# Mutating a minibinder against a DUF2642 protein

The target is a DUF2642 domain-containing protein from Paenibacillus.

Target sequence: MYQSRINRLSAEISRLTDFTNQIRNDVNILQAQVSALATAPGIRDVLLARLNTSIVVETDAGAISGTLIEVGTDYVAILEPTGAIVLVPLTDINTFV

Starting binder: SEEILAFGRVLYETVAAPDPNIIVRIRRASENVFIATLEKNGVLLRKFRLRYDPETEILYIFEIYPDGREELVAARIVPLN

Folding the sequences together gives this model.
Amino acid sequence: MYQSRINRLSAEISRLTDFTNQIRNDVNILQAQVSALATAPGIRDVLLARLNTSIVVETDAGAISGTLIEVGTDYVAILEPTGAIVLVPLTDINTFV
Amino acid sequence: SEEILAFGRVLYETVAAPDPNIIVRIRRASENVFIATLEKNGVLLRKFRLRYDPETEILYIFEIYPDGREELVAARIVPLN
């Protein structure tokens, strides 16, 4: 009797934990989508398709050239040929090629 | 390159994320030492030395001022495994 109830409670706790983690992931995804829409519609989706490829990102301060290694919630990370990593806010991206 | 990205993210969250249009640039200076800059509109705003202790997994973030003084501004646990 008690072992059966303990097993059921453990399963319920695991399901709640999984559900909570799913909600956190969904919120993170939605926040990224809102940030991308604020800069340009679909920009994050296009950048995700370019992951691990060469990119040149234009900002008001100039061009940043390198490999797109990460598309974060509100930024992209570009690996420059020098080995430096540049984190550029999505809102700072005017265009890219 | 995974280490540099992880430390860049931590620096971004610690000092840049509240201010739009801050660009963070980070590079490795030696095995456990990294140099980072924050720029806005092409102008250097702040400079940092990051020192990682792999035994404790603590990243120490020092700000480097224009006169060369350094000040510890944050210490963050950054697991890499």
């Amino acid at each position: 009797m008690y072992q059966s109830r303990i097993n059921r409670l453990s399963a319920e706790i695991s399901r709640l934990t999984d559900f909570t983690n799913q909600i956190r992931n969904d919120v993170n995804i939605l926040q990224a989508q809102v940030s991308a829409l604020a800069t340009a519609p679909g920009i994050r989706d296009v950048l995700l398709a370019r992951l691990n490829t060469s990119i040149v990102v234009e900002t008001d301060a100039g061009a940043i050239s390198g490999t797109l290694i990460e598309v974060g919630t509100d930024y992209v990370a570009i690996l420059e040929p020098t080995g430096a990593i540049v984190l550029v806010p999505l809102t700072d991206i005017n265009t890219f090629v | 390159s995974e280490e540099i990205l992880a430390f860049g993210r931590v620096l971004y969250e610690t000092v840049a994320a509240p201010d739009p249009n801050i660009i963070v640039r980070i590079r490795r200076a030696s095995e456990n030492v990294f140099i980072a800059t924050l720029e806005k509109n092409g102008v250097l705003l702040r400079k940092f030395r990051l020192r990682y202790d792999p035994e404790t997994e603590i990243l120490y973030i020092f700000e480097i001022y224009p006169d060369g003084r350094e000040e510890l501004v944050a210490a963050r646990i950054v697991p890499l495994n």

All complexes here are modeled, and the binding outcomes drawn from them are predictions, not measurements.

## Round 1: tyrosine 12 to leucine

Binder Tyr12, in helix 1, rests against target Tyr75 and Leu87. Should it become leucine, recognition of the target is predicted to deteriorate. The variant has no reliable docked position, perhaps because leucine cannot replace the broad aromatic surface. The starting binder remains the template, the best design so far.

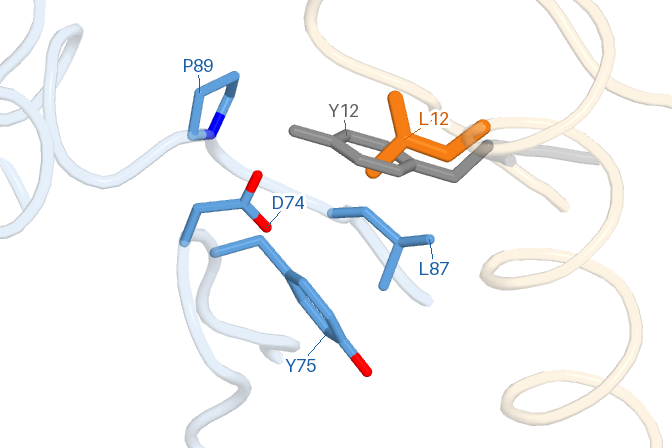
Tyrosine 12 to leucine, with the old side chain gray, the new one orange, and target Asp74, Tyr75, Leu87 and Pro89 blue. Only one of the repeated predictions is pictured each time, with dashes for its possible hydrogen bonds; the description keeps to bonds found in a majority of the models.

## Round 2: asparagine 21 to tryptophan, isoleucine 26 to arginine, asparagine 41 to isoleucine

In the binder's loops, Asn21 grazes target Pro89, Thr91 and Asp92, and Asn41 grazes target Ala61. Ile26, in strand 1, meets target Ile85 through packing and a backbone hydrogen bond. Here the three mutations lower predicted binding. No dependable complex emerges. A charge beside hydrophobic Ile85 may be costly, but no mutation can be blamed alone.

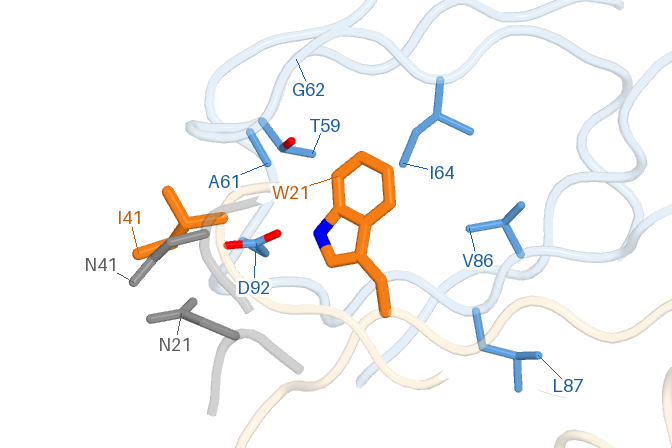
Asparagine 21 to tryptophan and asparagine 41 to isoleucine, overlaid on the template's pose near target Ala61 and Asp92.

## Round 3: isoleucine 77 to proline

Binder Ile77, in strand 5, has no lasting target contact. After mutation to proline, the binder is predicted to hold the target more tightly than the template does. Pro77 finds no partner either, and binder Val24 loses its packing against target Leu87, so the contacts do not explain the gain. Pro77 joins the template.

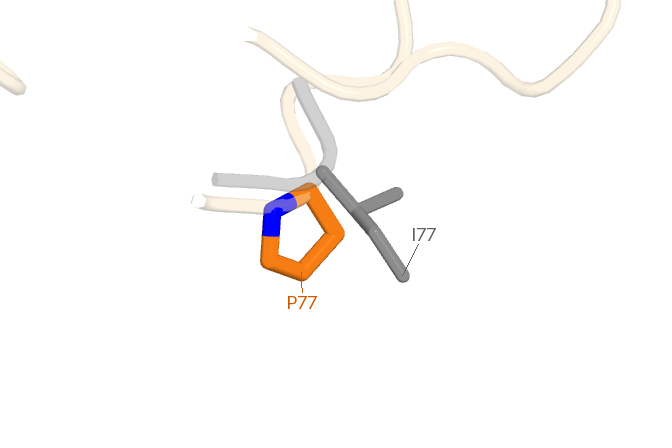
Isoleucine 77 to proline, with no target residue near enough to draw.

## Round 4: proline 20 to asparagine

The binder is changed at loop residue Pro20, whose backbone hydrogen-bonds to target Thr91. With asparagine there, what follows for predicted binding is severe impairment. The docking becomes uncertain. Proline restricts the backbone, so it may hold this loop in a useful shape.

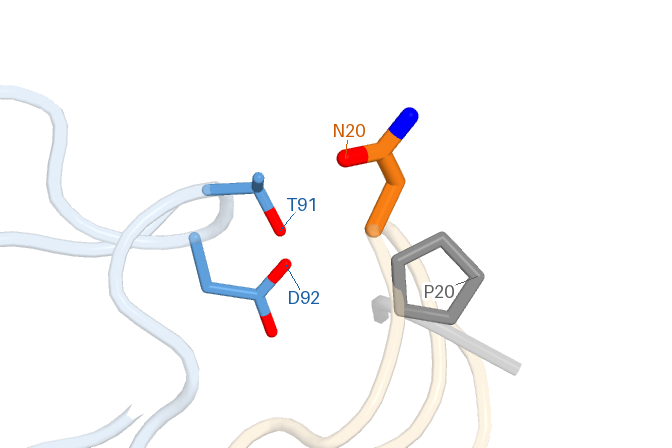
Proline 20 to asparagine, overlaid on the template's pose beside target Thr91 and Asp92.

## Round 5: leucine 5 to tryptophan

Binder Leu5, in helix 1, nestles against target Ile69, Glu70 and Ile85. Should tryptophan replace it, recognition is expected to deteriorate sharply. The variant cannot be placed with confidence, plausibly because the indole ring is too bulky for this site.

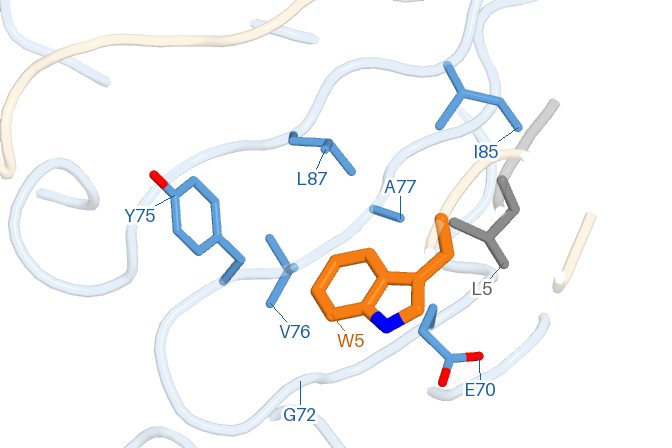
Leucine 5 to tryptophan, among target Glu70, Tyr75, Ile85 and Leu87.

## Round 6: alanine 17 to arginine

Ala17, in a binder loop, makes no consistent target contact. Here mutation to arginine greatly raises predicted binding. Arg17 forms a salt bridge with target Asp74, and binder Val24 again packs against target Leu87. Binder Arg9 loses its packing against target Glu70, and Pro20 its bond to target Thr91. Reaching a new acidic partner with a long, positive side chain probably outweighs those losses. Arg17 enters the template.

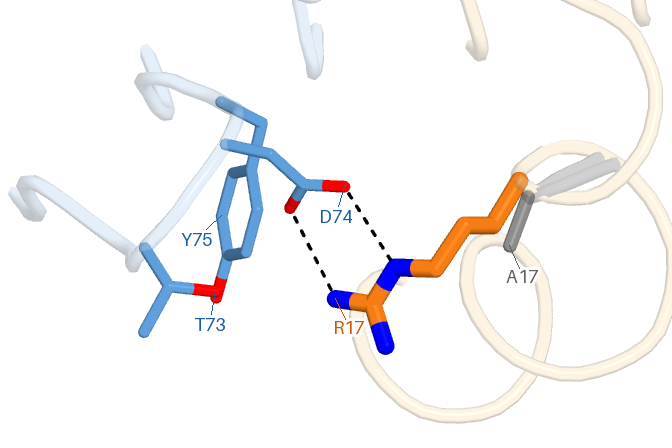
Alanine 17 to arginine, beside target Thr73, Asp74 and Tyr75.

## Round 7: threonine 56 to glutamate

Binder loop residue Thr56 has no regular partner on the target. After mutation to glutamate, the modeled binder holds on about as tightly as the template does. Glu56 gains no partner, which likely explains the indifference, and Thr56 stays.

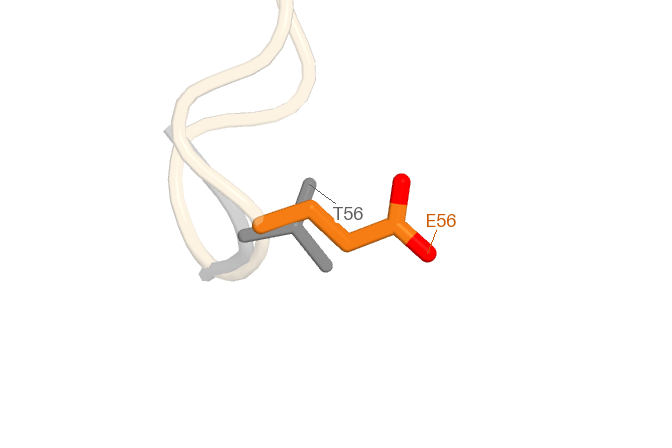
Threonine 56 to glutamate, with no target residue within drawing range.

## Round 8: isoleucine 26 to leucine

The binder is changed at Ile26, which lies against target Ile85 and hydrogen-bonds to its backbone. With leucine, no net effect on binding is predicted. Leu26 keeps both interactions, although binder Leu5 loses touch with target Ile85. A similar hydrophobic side chain seems to serve equally well. The template is unchanged.

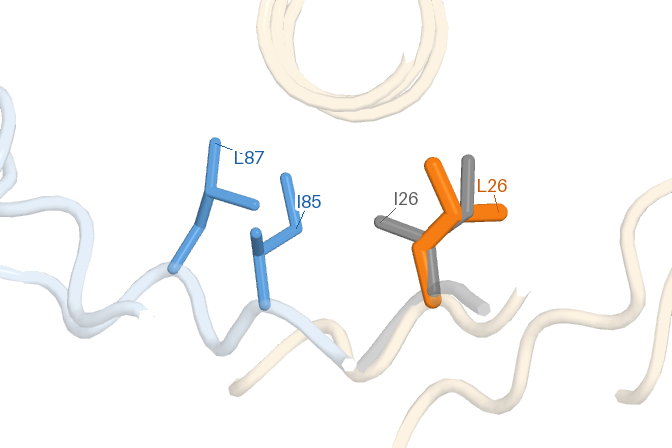
Isoleucine 26 to leucine, next to target Ile85 and Leu87.

## Round 9: isoleucine 4 to methionine, asparagine 21 to glycine, isoleucine 26 to leucine

Binder Ile4, in helix 1, and Ile26 both contact target Ile85, while Asn21 now packs against and hydrogen-bonds to target Asp92. Should all three mutations be made, recognition is predicted to improve.

Met4 still covers Ile85, Gly21 only brushes Asp92, and Leu26 keeps just its backbone bond. Binder Leu5 and Arg27 stop packing against target Ile85 and Ala84, respectively, and binder Arg25 loses its salt bridge to target Glu80. These losses do not explain the gain. Since Leu26 alone is neutral, flexibility from Met4 or Gly21 may help, but neither is tested separately. All three enter the template.

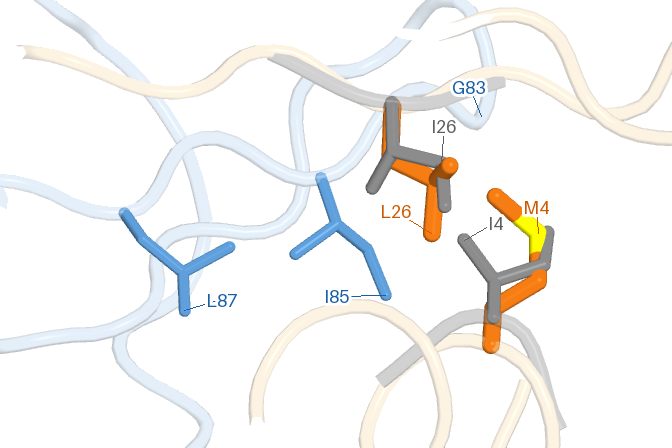
Isoleucine 26 to leucine and isoleucine 4 to methionine, with target Gly83, Ile85 and Leu87.

## Round 10: arginine 9 to histidine, tyrosine 12 to leucine, isoleucine 23 to valine

In binder helix 1, Arg9 forms a salt bridge with target Glu70, and Tyr12 leans on target Tyr75 and Leu87. Ile23, in strand 1, meets target Val88. Here the mutations lower computed binding steeply.

His9 makes a hydrogen bond to Glu70 instead, Leu12 has no stable contact, and Val23 only skims the target. Binder Arg17 also loses its bridge to target Asp74, though binder Leu5 and Arg27 regain their lost packing. The smaller side chains probably fall short of their partners, consistent with Leu12 alone in round 1.

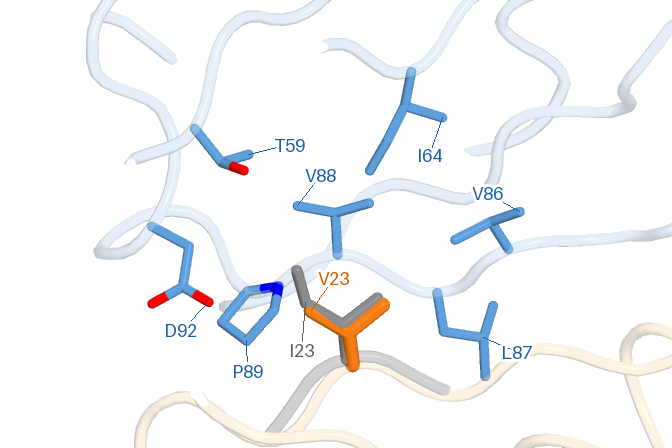
Isoleucine 23 to valine, near target Val86, Leu87, Val88, Pro89 and Asp92.

## Round 11: glycine 8 to alanine

Binder Gly8, in helix 1, lightly contacts target Leu87. After mutation to alanine, the binder is expected to hold on about as tightly as the template does. The new methyl group reaches Leu87, binder Ile23 meets target Ile64, and binder Arg25 bridges to target Glu80 again. Binder Val24 loses its Leu87 packing, so the changes may cancel. Gly8 stays.

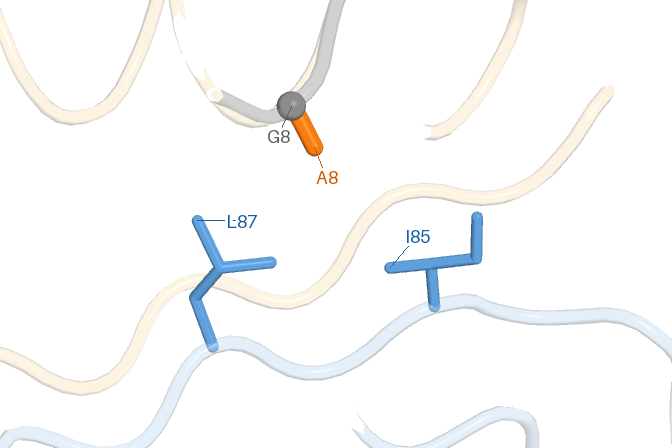
Glycine 8 to alanine, beside target Ile85 and Leu87.

## Round 12: proline 18 to glycine

The binder is changed at Pro18, a loop residue without lasting target contact. With glycine, what follows for predicted binding is impairment. Gly18 has no partner either, yet binder Arg9 and Gly21 gain hydrogen bonds to target Tyr75 and Asp92, respectively, and Ile23 reaches target Ile64. The contacts do not account for the decline, though a floppier loop might.

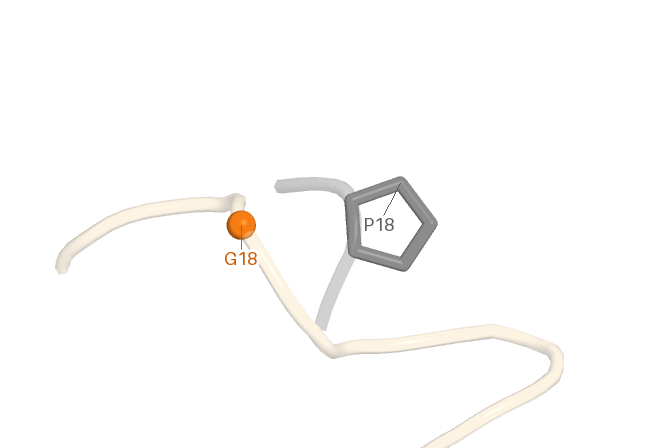
Proline 18 to glycine, with no target residue close enough to show.

## Round 13: alanine 75 to isoleucine

Binder Ala75, in strand 5, does not steadily engage the target. Should it become isoleucine, modeled recognition will deteriorate. The larger side chain adds no contact, leaving the decline unexplained by the interface.

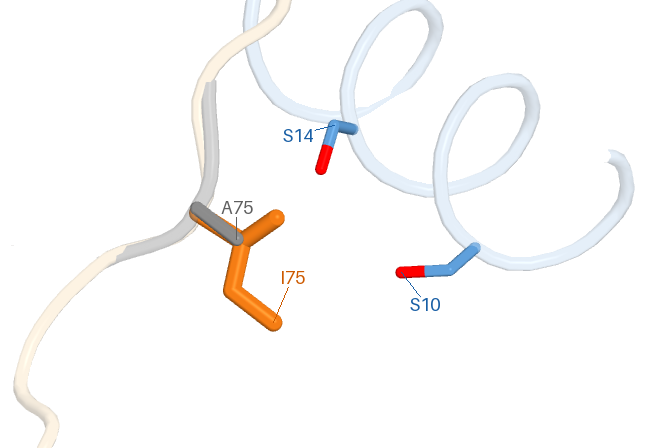
Alanine 75 to isoleucine, with the old binder overlaid on the new pose near target Ser10 and Ser14.

## Round 14: asparagine 41 to glycine

Binder loop residue Asn41 just brushes target Ala61. Here mutation to glycine keeps predicted binding steady. Gly41 makes the same marginal contact, suggesting that the side chain contributes little. The template keeps Asn41.

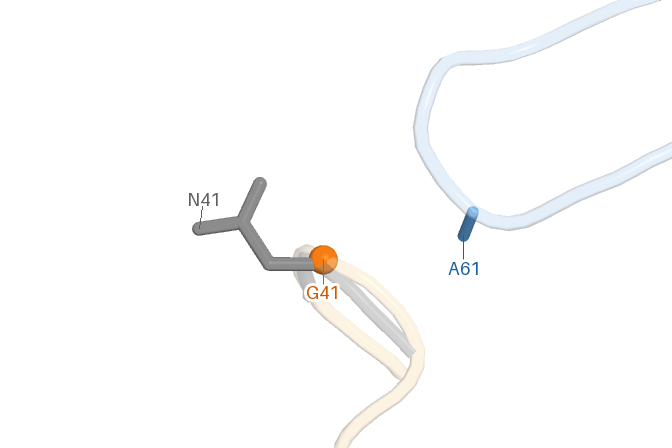
Asparagine 41 to glycine, beside target Ala61.

## Round 15: phenylalanine 34 to tyrosine

Binder Phe34, in strand 2, lacks a persistent target contact. After mutation to tyrosine, the binder's predicted grip roughly matches the template's. The added hydroxyl apparently finds nothing to bond with on the target, and Phe34 stays.

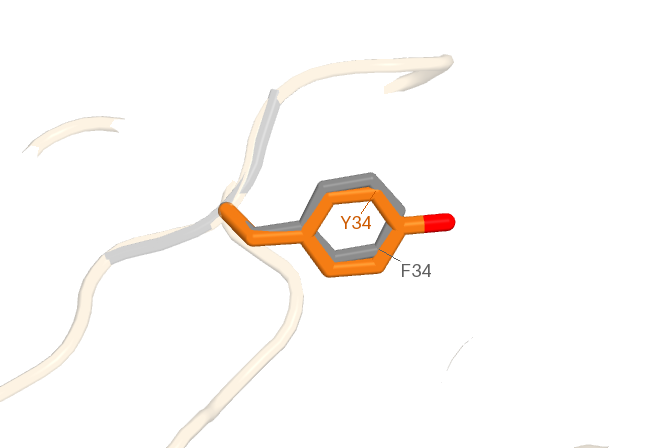
Phenylalanine 34 to tyrosine, with the old binder overlaid on the new pose and no target residue in range.

## Round 16: glycine 21 to valine, isoleucine 22 to lysine, leucine 26 to valine

Binder loop residue Gly21 grazes target Asp92, its neighbor Ile22 grazes target Leu87 and Pro89, and Leu26 bonds to the backbone of target Ile85. The binder is changed at all three, and what follows for computed binding is major impairment.

The loop contacts stay faint, Val26 keeps the backbone bond, and binder Arg25 regains its bridge to target Glu80, so the contacts offer no explanation. Valine may strain a turn that suits glycine, but its effect is not isolated.

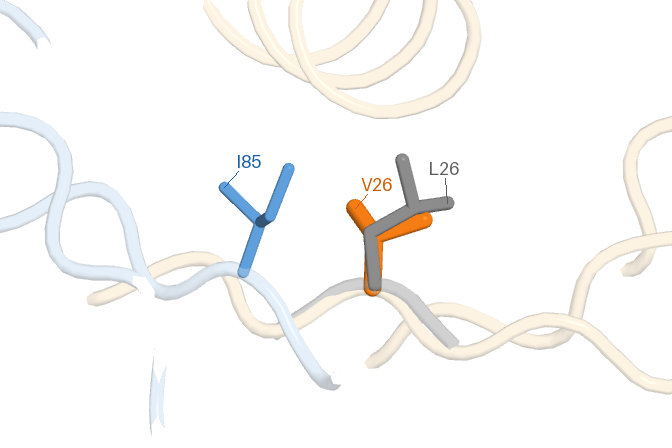
Leucine 26 to valine, next to target Ile85.

## Round 17: methionine 4 to valine, arginine 9 to histidine, isoleucine 22 to methionine

Binder Met4 covers target Ile85, Arg9 pairs with target Glu70, and Ile22 skims target Leu87 and Pro89. Should these mutations be made, recognition is predicted to deteriorate greatly. No trustworthy arrangement of the complex results. As in round 10, the shorter, mostly neutral histidine may be a poor partner for Glu70, although both rounds include other mutations.

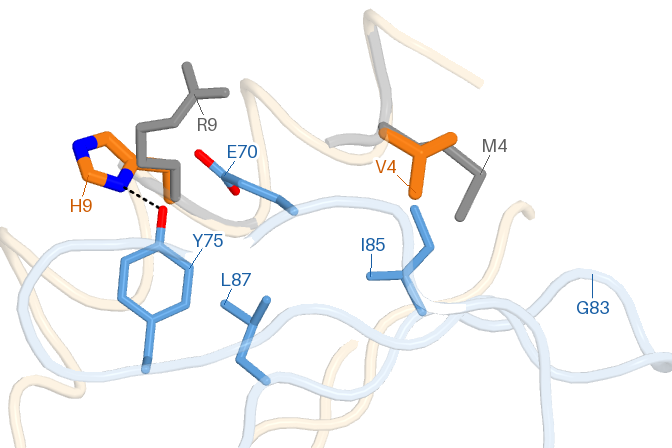
Arginine 9 to histidine and methionine 4 to valine, with target Glu70, Tyr75 and Ile85.

## The resulting design

The best design is the template from round 9, which carries Met4, Arg17, Gly21, Leu26 and Pro77. Its predicted binding is far better than the starting binder's, and its interface is modeled with confidence.

Final binder: SEEMLAFGRVLYETVARPDPGIIVRLRRASENVFIATLEKNGVLLRKFRLRYDPETEILYIFEIYPDGREELVAARPVPLN

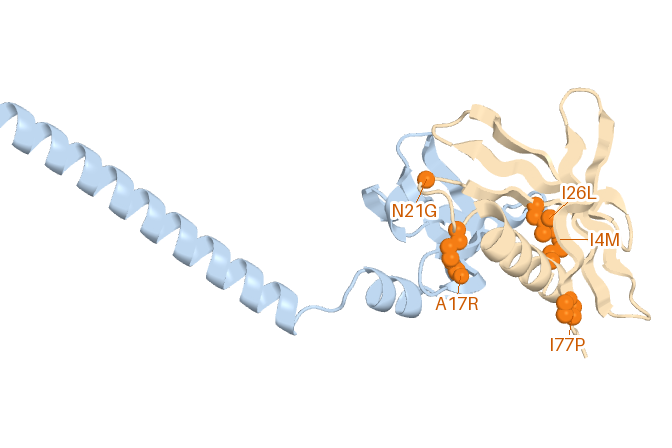
The whole final complex, with the target pale blue, the binder pale orange, and side chains that differ from the start as orange spheres.

## What this target wants from a binder

The predictions favor a binder strand that pairs with the target's strand, through backbone bonds from binder Val24 to target Leu87 and from binder position 26 to target Ile85. Isoleucine and leucine both suit position 26. Alongside, binder Ile23 and Arg25 cover target Val88 and Val86, respectively.

Helix 1 extends the nonpolar contact. The favored binder has a hydrophobic residue at 4 against target Ile85, a moderately sized leucine at 5 against target Ile69 and Glu70, and an aromatic tyrosine at 12 against target Tyr75 and Leu87. Long, positive side chains at 9 and 17 pair with target Glu70 and Asp74, with Arg17 giving the clearest single gain.

The predictions argue against tryptophan at binder position 5, leucine at 12, isoleucine at 75, and trading the loop prolines at 18 and 20 for more flexible residues. Histidine at 9, bulky residues at 21 and arginine at 26 are suspect, but appear only in combinations. Extra contacts alone do not guarantee better predicted binding.